The target was a bacterial PTS EIIA type-2 domain-containing protein.

Target sequence: MLLSSVLSPTSILLPIKSEERDSVIRELLEVMQFDSEEISREKIYSAILEREAVSSTGIGEGVAIPHAKCDIQEEMVIAFGITEKPVDFHAMDGKPVRIVFLLLSRKNAAGPHIRMLANIARLMRNDRFAKKILLCKTRGEVLHLITEEESEETK

Starting minibinder sequence: MEFEEEFDEDDEEEVEELYEYVLSRIEGRDIMYYNVAQMAWDLYQETTDERDRREIAEFFFELARAFQ

Predicted structure:
Amino acid sequence: MLLSSVLSPTSILLPIKSEERDSVIRELLEVMQFDSEEISREKIYSAILEREAVSSTGIGEGVAIPHAKCDIQEEMVIAFGITEKPVDFHAMDGKPVRIVFLLLSRKNAAGPHIRMLANIARLMRNDRFAKKILLCKTRGEVLHLITEEESEETK
Amino acid sequence: MEFEEEFDEDDEEEVEELYEYVLSRIEGRDIMYYNVAQMAWDLYQETTDERDRREIAEFFFELARAFQ
């Protein structure tokens, strides 16, 4: 499953204005579009923070992937943003975060969930690609770069 | 620990051994995949869906092959 096929332009924030981890997560959750008739956005926010409290989702090199499994209709939904200022996500490498993906998935989709976490890590571990992402000024630029990078990996 | 090309993806003990192997090979080489592998193990322990457990086990197998 490609990141470019799941990420909607309406769920891209440039910039994320919040300066603290929990506020960054809330700001991203507010722009996500999903069907949550069985669960409130406040319960989803709490689930994300509970997961974050177990161990940081700052995966290194300025990237964080806050995530939760919840009772949404979609298999998976993603929001993306670049913070205006570096944010402390308590990452294991001690580096502040600027690139944030919020990932929600259905409770019975743990496999696809992990595959997407791995796909994001694969893209972001490429320093050249990560630097290009940080320079994006529009949602269209972000989607174009991700689409182009994933297209080249299939060649 | 030596990587084995064959494992029983339905045997939780073998999946845990594979996870430990994966971590040992990635540690110090790739922080993003190291963190994702740990996240995958947490989800493996939490999920009861057998398809998901098999898919996570296969993910560890793929990482083991990539980092052996």

All structures and binding changes described here were computed predictions, not measurements.

## Variant 1: A40L, L43Y, I56L

Following the binder swaps A40L, L43Y and I56L, the target was predicted to be bound far worse than by the starting design. Binder L43 had packed against target K69, H113 and I114, whereas tyrosine only grazed K69. Both new leucines still met target I114, but binder V36 and M39 lost some of their original contacts. The added bulk may have shifted the helix, although no single swap could be blamed.

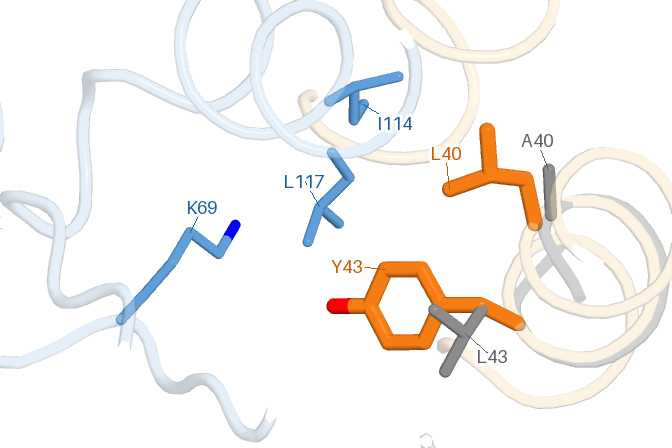
Binder swaps L43Y and A40L near target K69, I114 and L117, with the old binder laid onto the new pose, old side chains gray, new ones orange and target residues blue. Throughout, dashed lines are the polar contacts of just the one model drawn; only those that persist from model to model count as bonds in the text.

## Variant 2: M32Q, D52Q, E55D

With M32Q, D52Q and E55D, the binder was predicted to underperform the starting design, still the running best. Binder M32 had lain against target I59, E61, V63, A121, M124 and R125. Glutamine gave up most of this largely nonpolar site while gaining backbone hydrogen bonds. Binder Q52 added a hydrogen bond to target K69, but the shorter D55 lost the salt bridge to target R115. The new polar contacts apparently did not offset the losses.

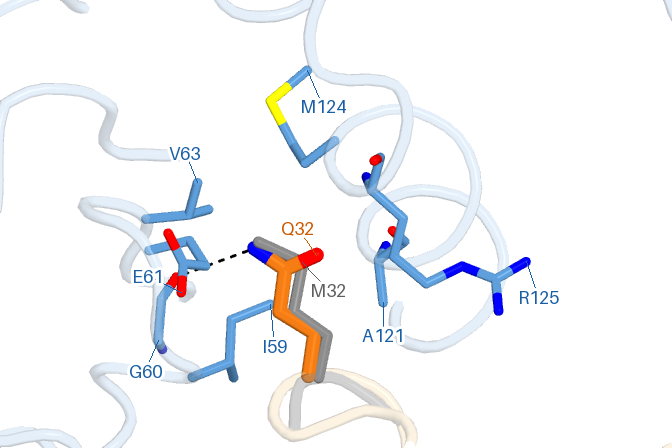
Binder swap M32Q among target I59, G60, V63, M124 and R125.

## Variant 3: D42E, D52S

For D42E and D52S, predicted binding improved. Binder D42 had scarcely reached target R51 and S55; glutamate, one methylene longer, formed a salt bridge with the first and a hydrogen bond with the second. This plausibly outweighed the loss of binder D52's hydrogen bonds to the target backbone at A110 and G111, particularly as binder E55 now bonded to the latter. Both swaps were carried forward.

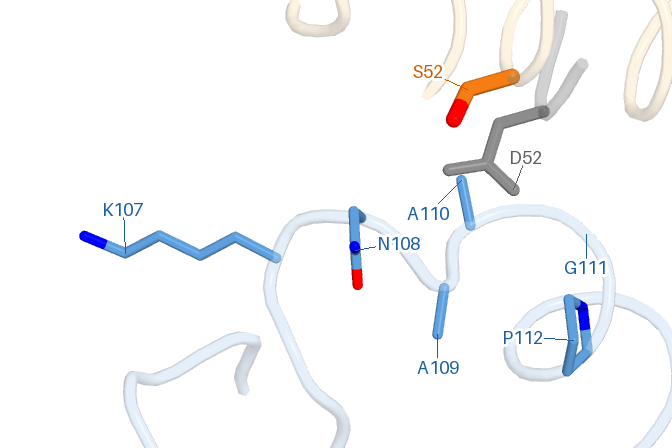
Binder swap D52S beside target N108, A109, A110 and G111.

## Variant 4: Y33D, E42T

The Y33D and E42T swaps seemed to hurt predicted binding relative to the running best. Binder Y33 had covered target A118, A121, R122 and R125, while aspartate offered only a salt bridge to R125. The short, neutral binder T42 lost the links to target R51 and S55. Either loss could have explained the decline.

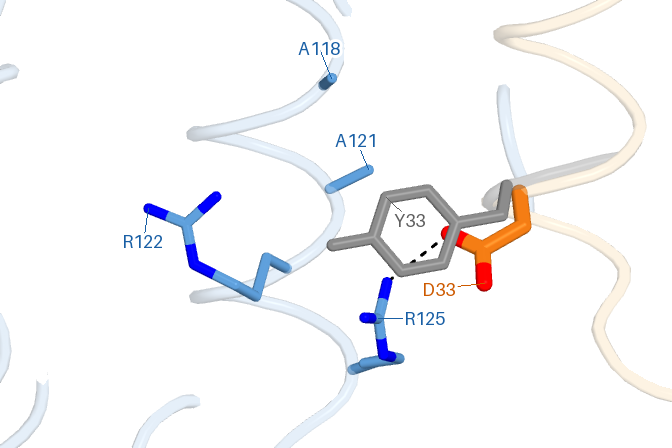
Binder swap Y33D facing target A118, A121, R122 and R125.

## Variant 5: E55L, F59Y

As a result of E55L and F59Y, predicted affinity decreased. Binder L55 still rested on target G111 but lost the hydrogen bond to its backbone, while binder Y59 kept phenylalanine's contacts with target I114 and A118. Elsewhere, binder E42 lost its hydrogen bond to target S55, and binder E46 gained a salt bridge to target K69. These mixed changes left the cause uncertain.

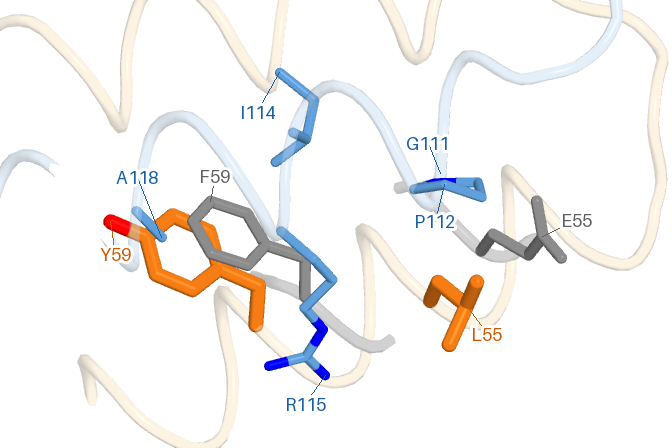
Binder swaps E55L and F59Y near target G111, I114, R115 and A118.

## Variant 6: Y33K, E42H, E58I

After Y33K, E42H and E58I, the target was expected to be bound less well than by the running best. Binder K33 replaced aromatic packing with a positive charge near target R125, probably a repulsive pairing. Binder H42 leaned on target V54 instead of bonding to R51 and S55. Binder E58 had only skimmed target R115, so its replacement likely mattered less.

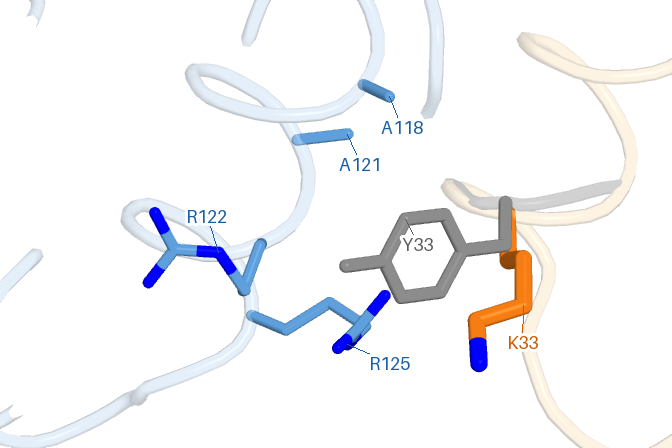
Binder swap Y33K beside target A118, A121, R122 and R125.

## Variant 7: D30M, M32E, S52W

Assessed with D30M, M32E and S52W, the binder fell far below the running best in predicted binding. It could not be placed reliably on the target, so its new contacts were unknown. The swaps removed binder D30's salt bridge to target R125, put a charge where binder M32 had occupied a largely nonpolar site, and replaced a small serine with tryptophan. Any of these might have been disruptive.

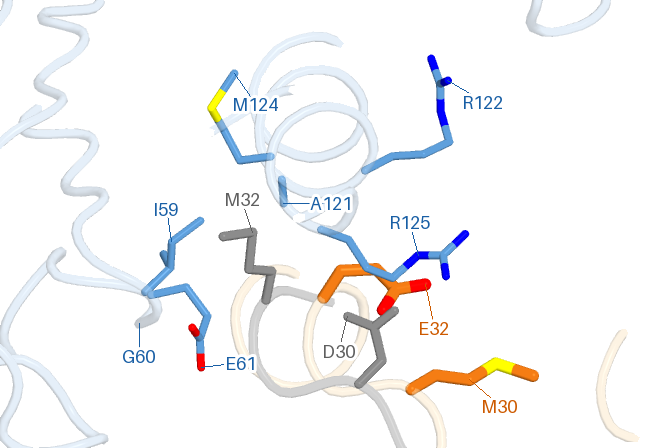
Binder swaps M32E and D30M with target I59, E61, A121, M124 and R125.

## Variant 8: M32F, M39V, S52I

In the case of M32F, M39V and S52I, modelled binding suffered greatly, and again no dependable arrangement of the complex emerged. Binder M39 had reached target T57, I59, H67 and L117, a span perhaps too long for valine, which also favors helices less. A rigid ring may likewise have fitted poorly in place of binder M32, but neither explanation was isolated.

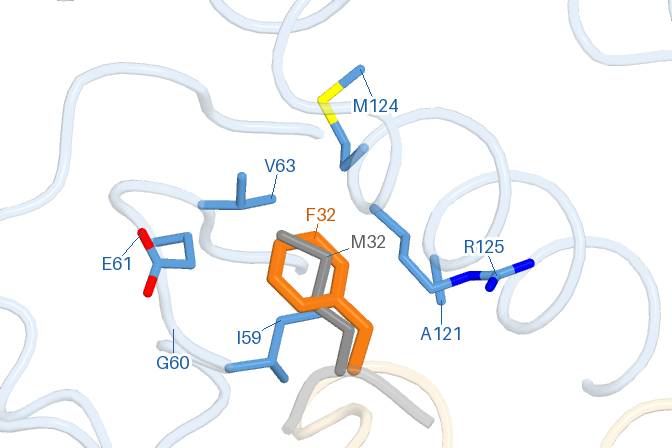
Binder swap M32F with target I59, V63, A121 and M124.

## Variant 9: M32Q, E55K, E62K

The combination of M32Q, E55K and E62K appeared to weaken predicted binding severely. Binder Q32 kept packing against target I59 and M124 but lost E61, V63 and A121. Binder K55 lost the hydrogen bond to target G111, and binder K62 set a like charge beside target R115 where there had been a salt bridge. The charge reversals probably compounded the poorer packing.

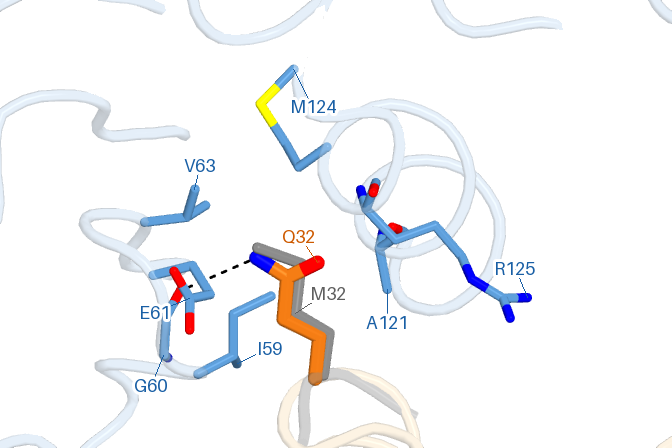
Binder swap M32Q near target I59, G60, A121, M124 and R125.

## Variant 10: N35M, Q38E, E62Q

With N35M, Q38E and E62Q, computed affinity fell. Binder M35 packed against target I59 and M92 but could not reproduce asparagine's hydrogen bond to the I59 backbone. Binder E38 lost a marginal contact with target M92, and the neutral binder Q62 no longer engaged target R115. Extra nonpolar contact seemed a poor exchange for these polar interactions.

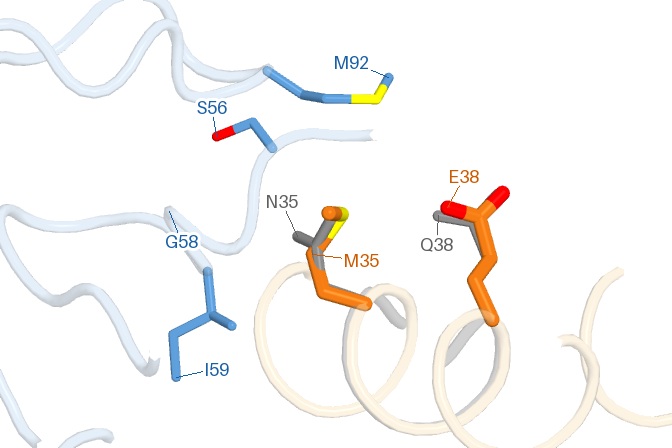
Binder swaps N35M and Q38E near target S56, G58, I59 and M92.

## Variant 11: E42D, E62M

Following E42D and E62M, the target was predicted to be held more weakly than by the running best. Returning binder position 42 to aspartate preserved the charge but not the bonds to target R51 and S55, suggesting that reach mattered. Binder M62 also gave up the salt bridge to target R115, so the two effects could not be separated.

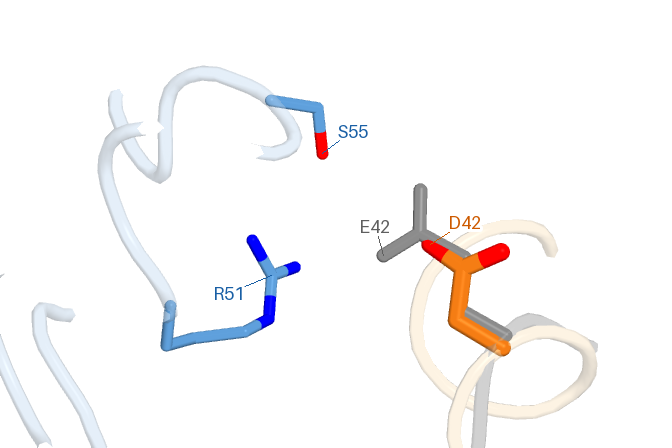
Binder swap E42D opposite target R51 and S55.

## Variant 12: I31T, E62Q

Carrying I31T and E62Q, the binder underperformed the running best in the prediction. Binder position 31 only brushed the target loop around I59 and G60, whether as isoleucine or threonine. The likelier cause was the lost salt bridge between binder E62 and target R115, since glutamine has a similar length but no charge.

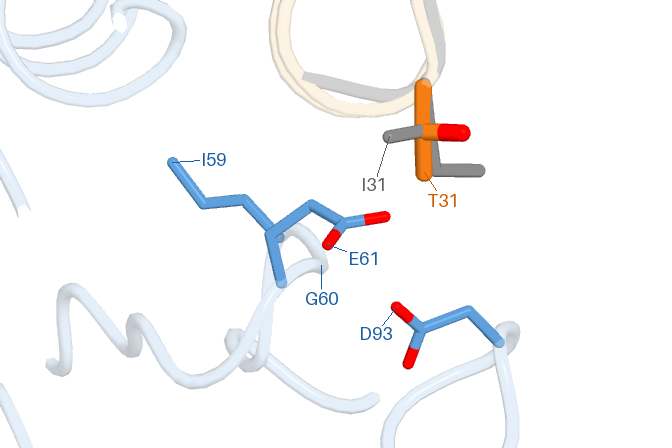
Binder swap I31T beside target I59, G60, E61 and D93.

## Variant 13: Y33M, M39F, S52D

For Y33M, M39F and S52D, modelled binding improved. Binder F39 met the same target residues as methionine had (T57, I59, H67 and L117), and its ring may have filled that site more fully. Binder M33 retained target A118 and R122 but released A121 and R125. The restored binder D52 packed against target A110, as did binder I56. The gain could not be assigned to one swap, and all three entered the running best.

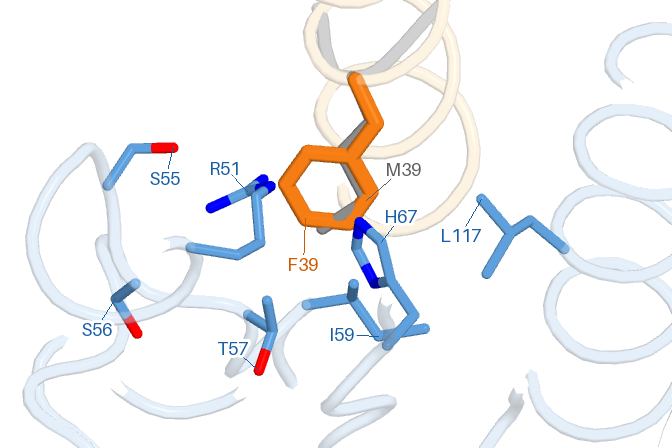
Binder swap M39F among target T57, I59, H67 and L117.

## Variant 14: M32L, D52S

The M32L and D52S swaps seemed to do little to predicted binding and were not retained. Binder L32 preserved packing against target I59, E61, A121 and M124, though not V63 or R125, and binder S52 drew back from target A110. An aliphatic side chain apparently covered enough of the methionine site.

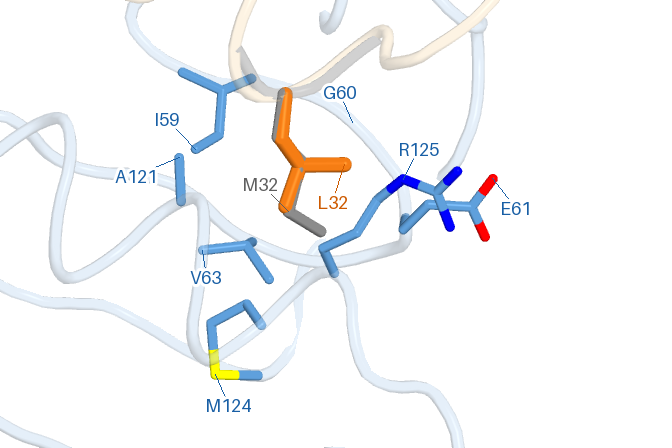
Binder swap M32L among target I59, E61, V63, A121 and M124.

## Variant 15: E4P, E46D, A66R

After E4P, E46D and A66R, predicted affinity held roughly level, and the running best was unchanged. Binder positions 4 and 46 made no lasting contact with the target before or after, and binder R66 only grazed target R122. The result was consistent with their positions outside the interface or at its edge.

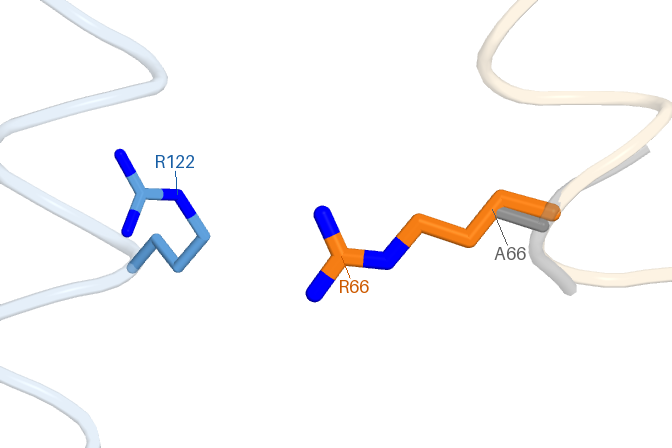
Binder swap A66R near target R122.

## Variant 16: V36P, D52L

Following V36P and D52L, the target was predicted to be bound far worse than by the running best. The complex was too uncertain for new contacts to be read. Binder V36 had sat within the second helix, against target L117 and A118. Proline lacks the backbone amide hydrogen that a helix uses and may have distorted this segment, although D52L could also have contributed.

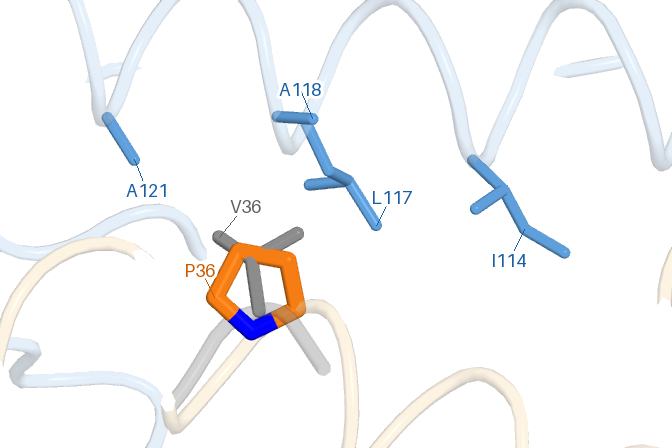
Binder swap V36P with target I114, L117, A118 and A121.

## Variant 17: R29L, M32R

With R29L and M32R, the binder was predicted to underperform the running best. Binder R32 kept most of methionine's packing and added hydrogen bonds to the target backbone at G60, E61 and M124. However, it lost contact with target R125, and binder position 29 lost its backbone hydrogen bond to that residue. Those losses, or the cost of partly burying a charge, may have outweighed the new bonds.

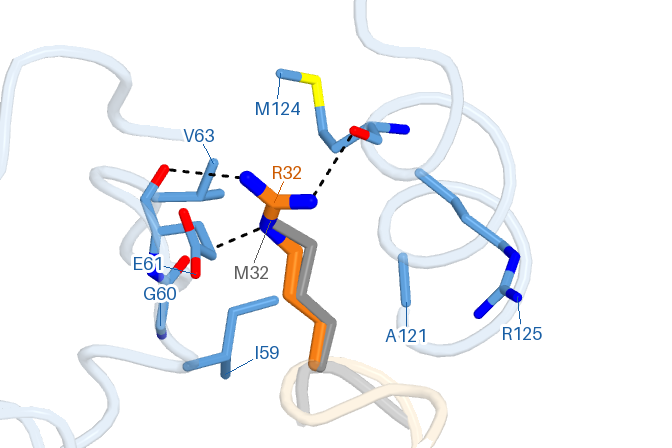
Binder swap M32R among target G60, E61, V63, M124 and R125.

## Final design and target preferences

The best design overall was variant 13, which differed from the start by Y33M, M39F and D42E. It was predicted to bind far better than the starting design, with a confidently modelled interface.

Final sequence: MEFEEEFDEDDEEEVEELYEYVLSRIEGRDIMMYNVAQFAWELYQETTDERDRREIAEFFFELARAFQ

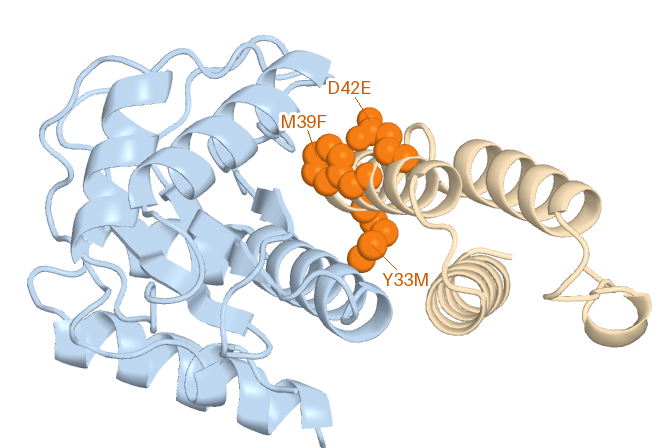
The whole final complex, with the target pale blue, the binder pale orange and side chains that differ from the start as orange spheres.

The predictions favored a nonpolar core along the binder's second helix. This comprised methionine or leucine at 32 against target I59, A121 and M124, an uncharged packing residue at 33, and phenylalanine or methionine at 39 against target H67 and L117. Binder V36, A40 and L43, with F59 from the third helix, covered the target helix around I114 and A118.

Around that core, they favored binder D30, E42 and E62, paired with target R125, R51 and R115 respectively, with glutamate's length preferred at 42. Binder N35 and E55 supplied hydrogen bonds to the target backbone, while binder position 52 accommodated aspartate or serine.

Because swaps always came in groups, individual preferences remained inferences. On the binder, the predictions disfavored variants with polar, charged or aromatic residues at 32, a charge at 33, proline at 36, valine at 39, added bulk at 40 and 43, loss of glutamate at 42, 55 or 62, or lysines facing the target's arginines.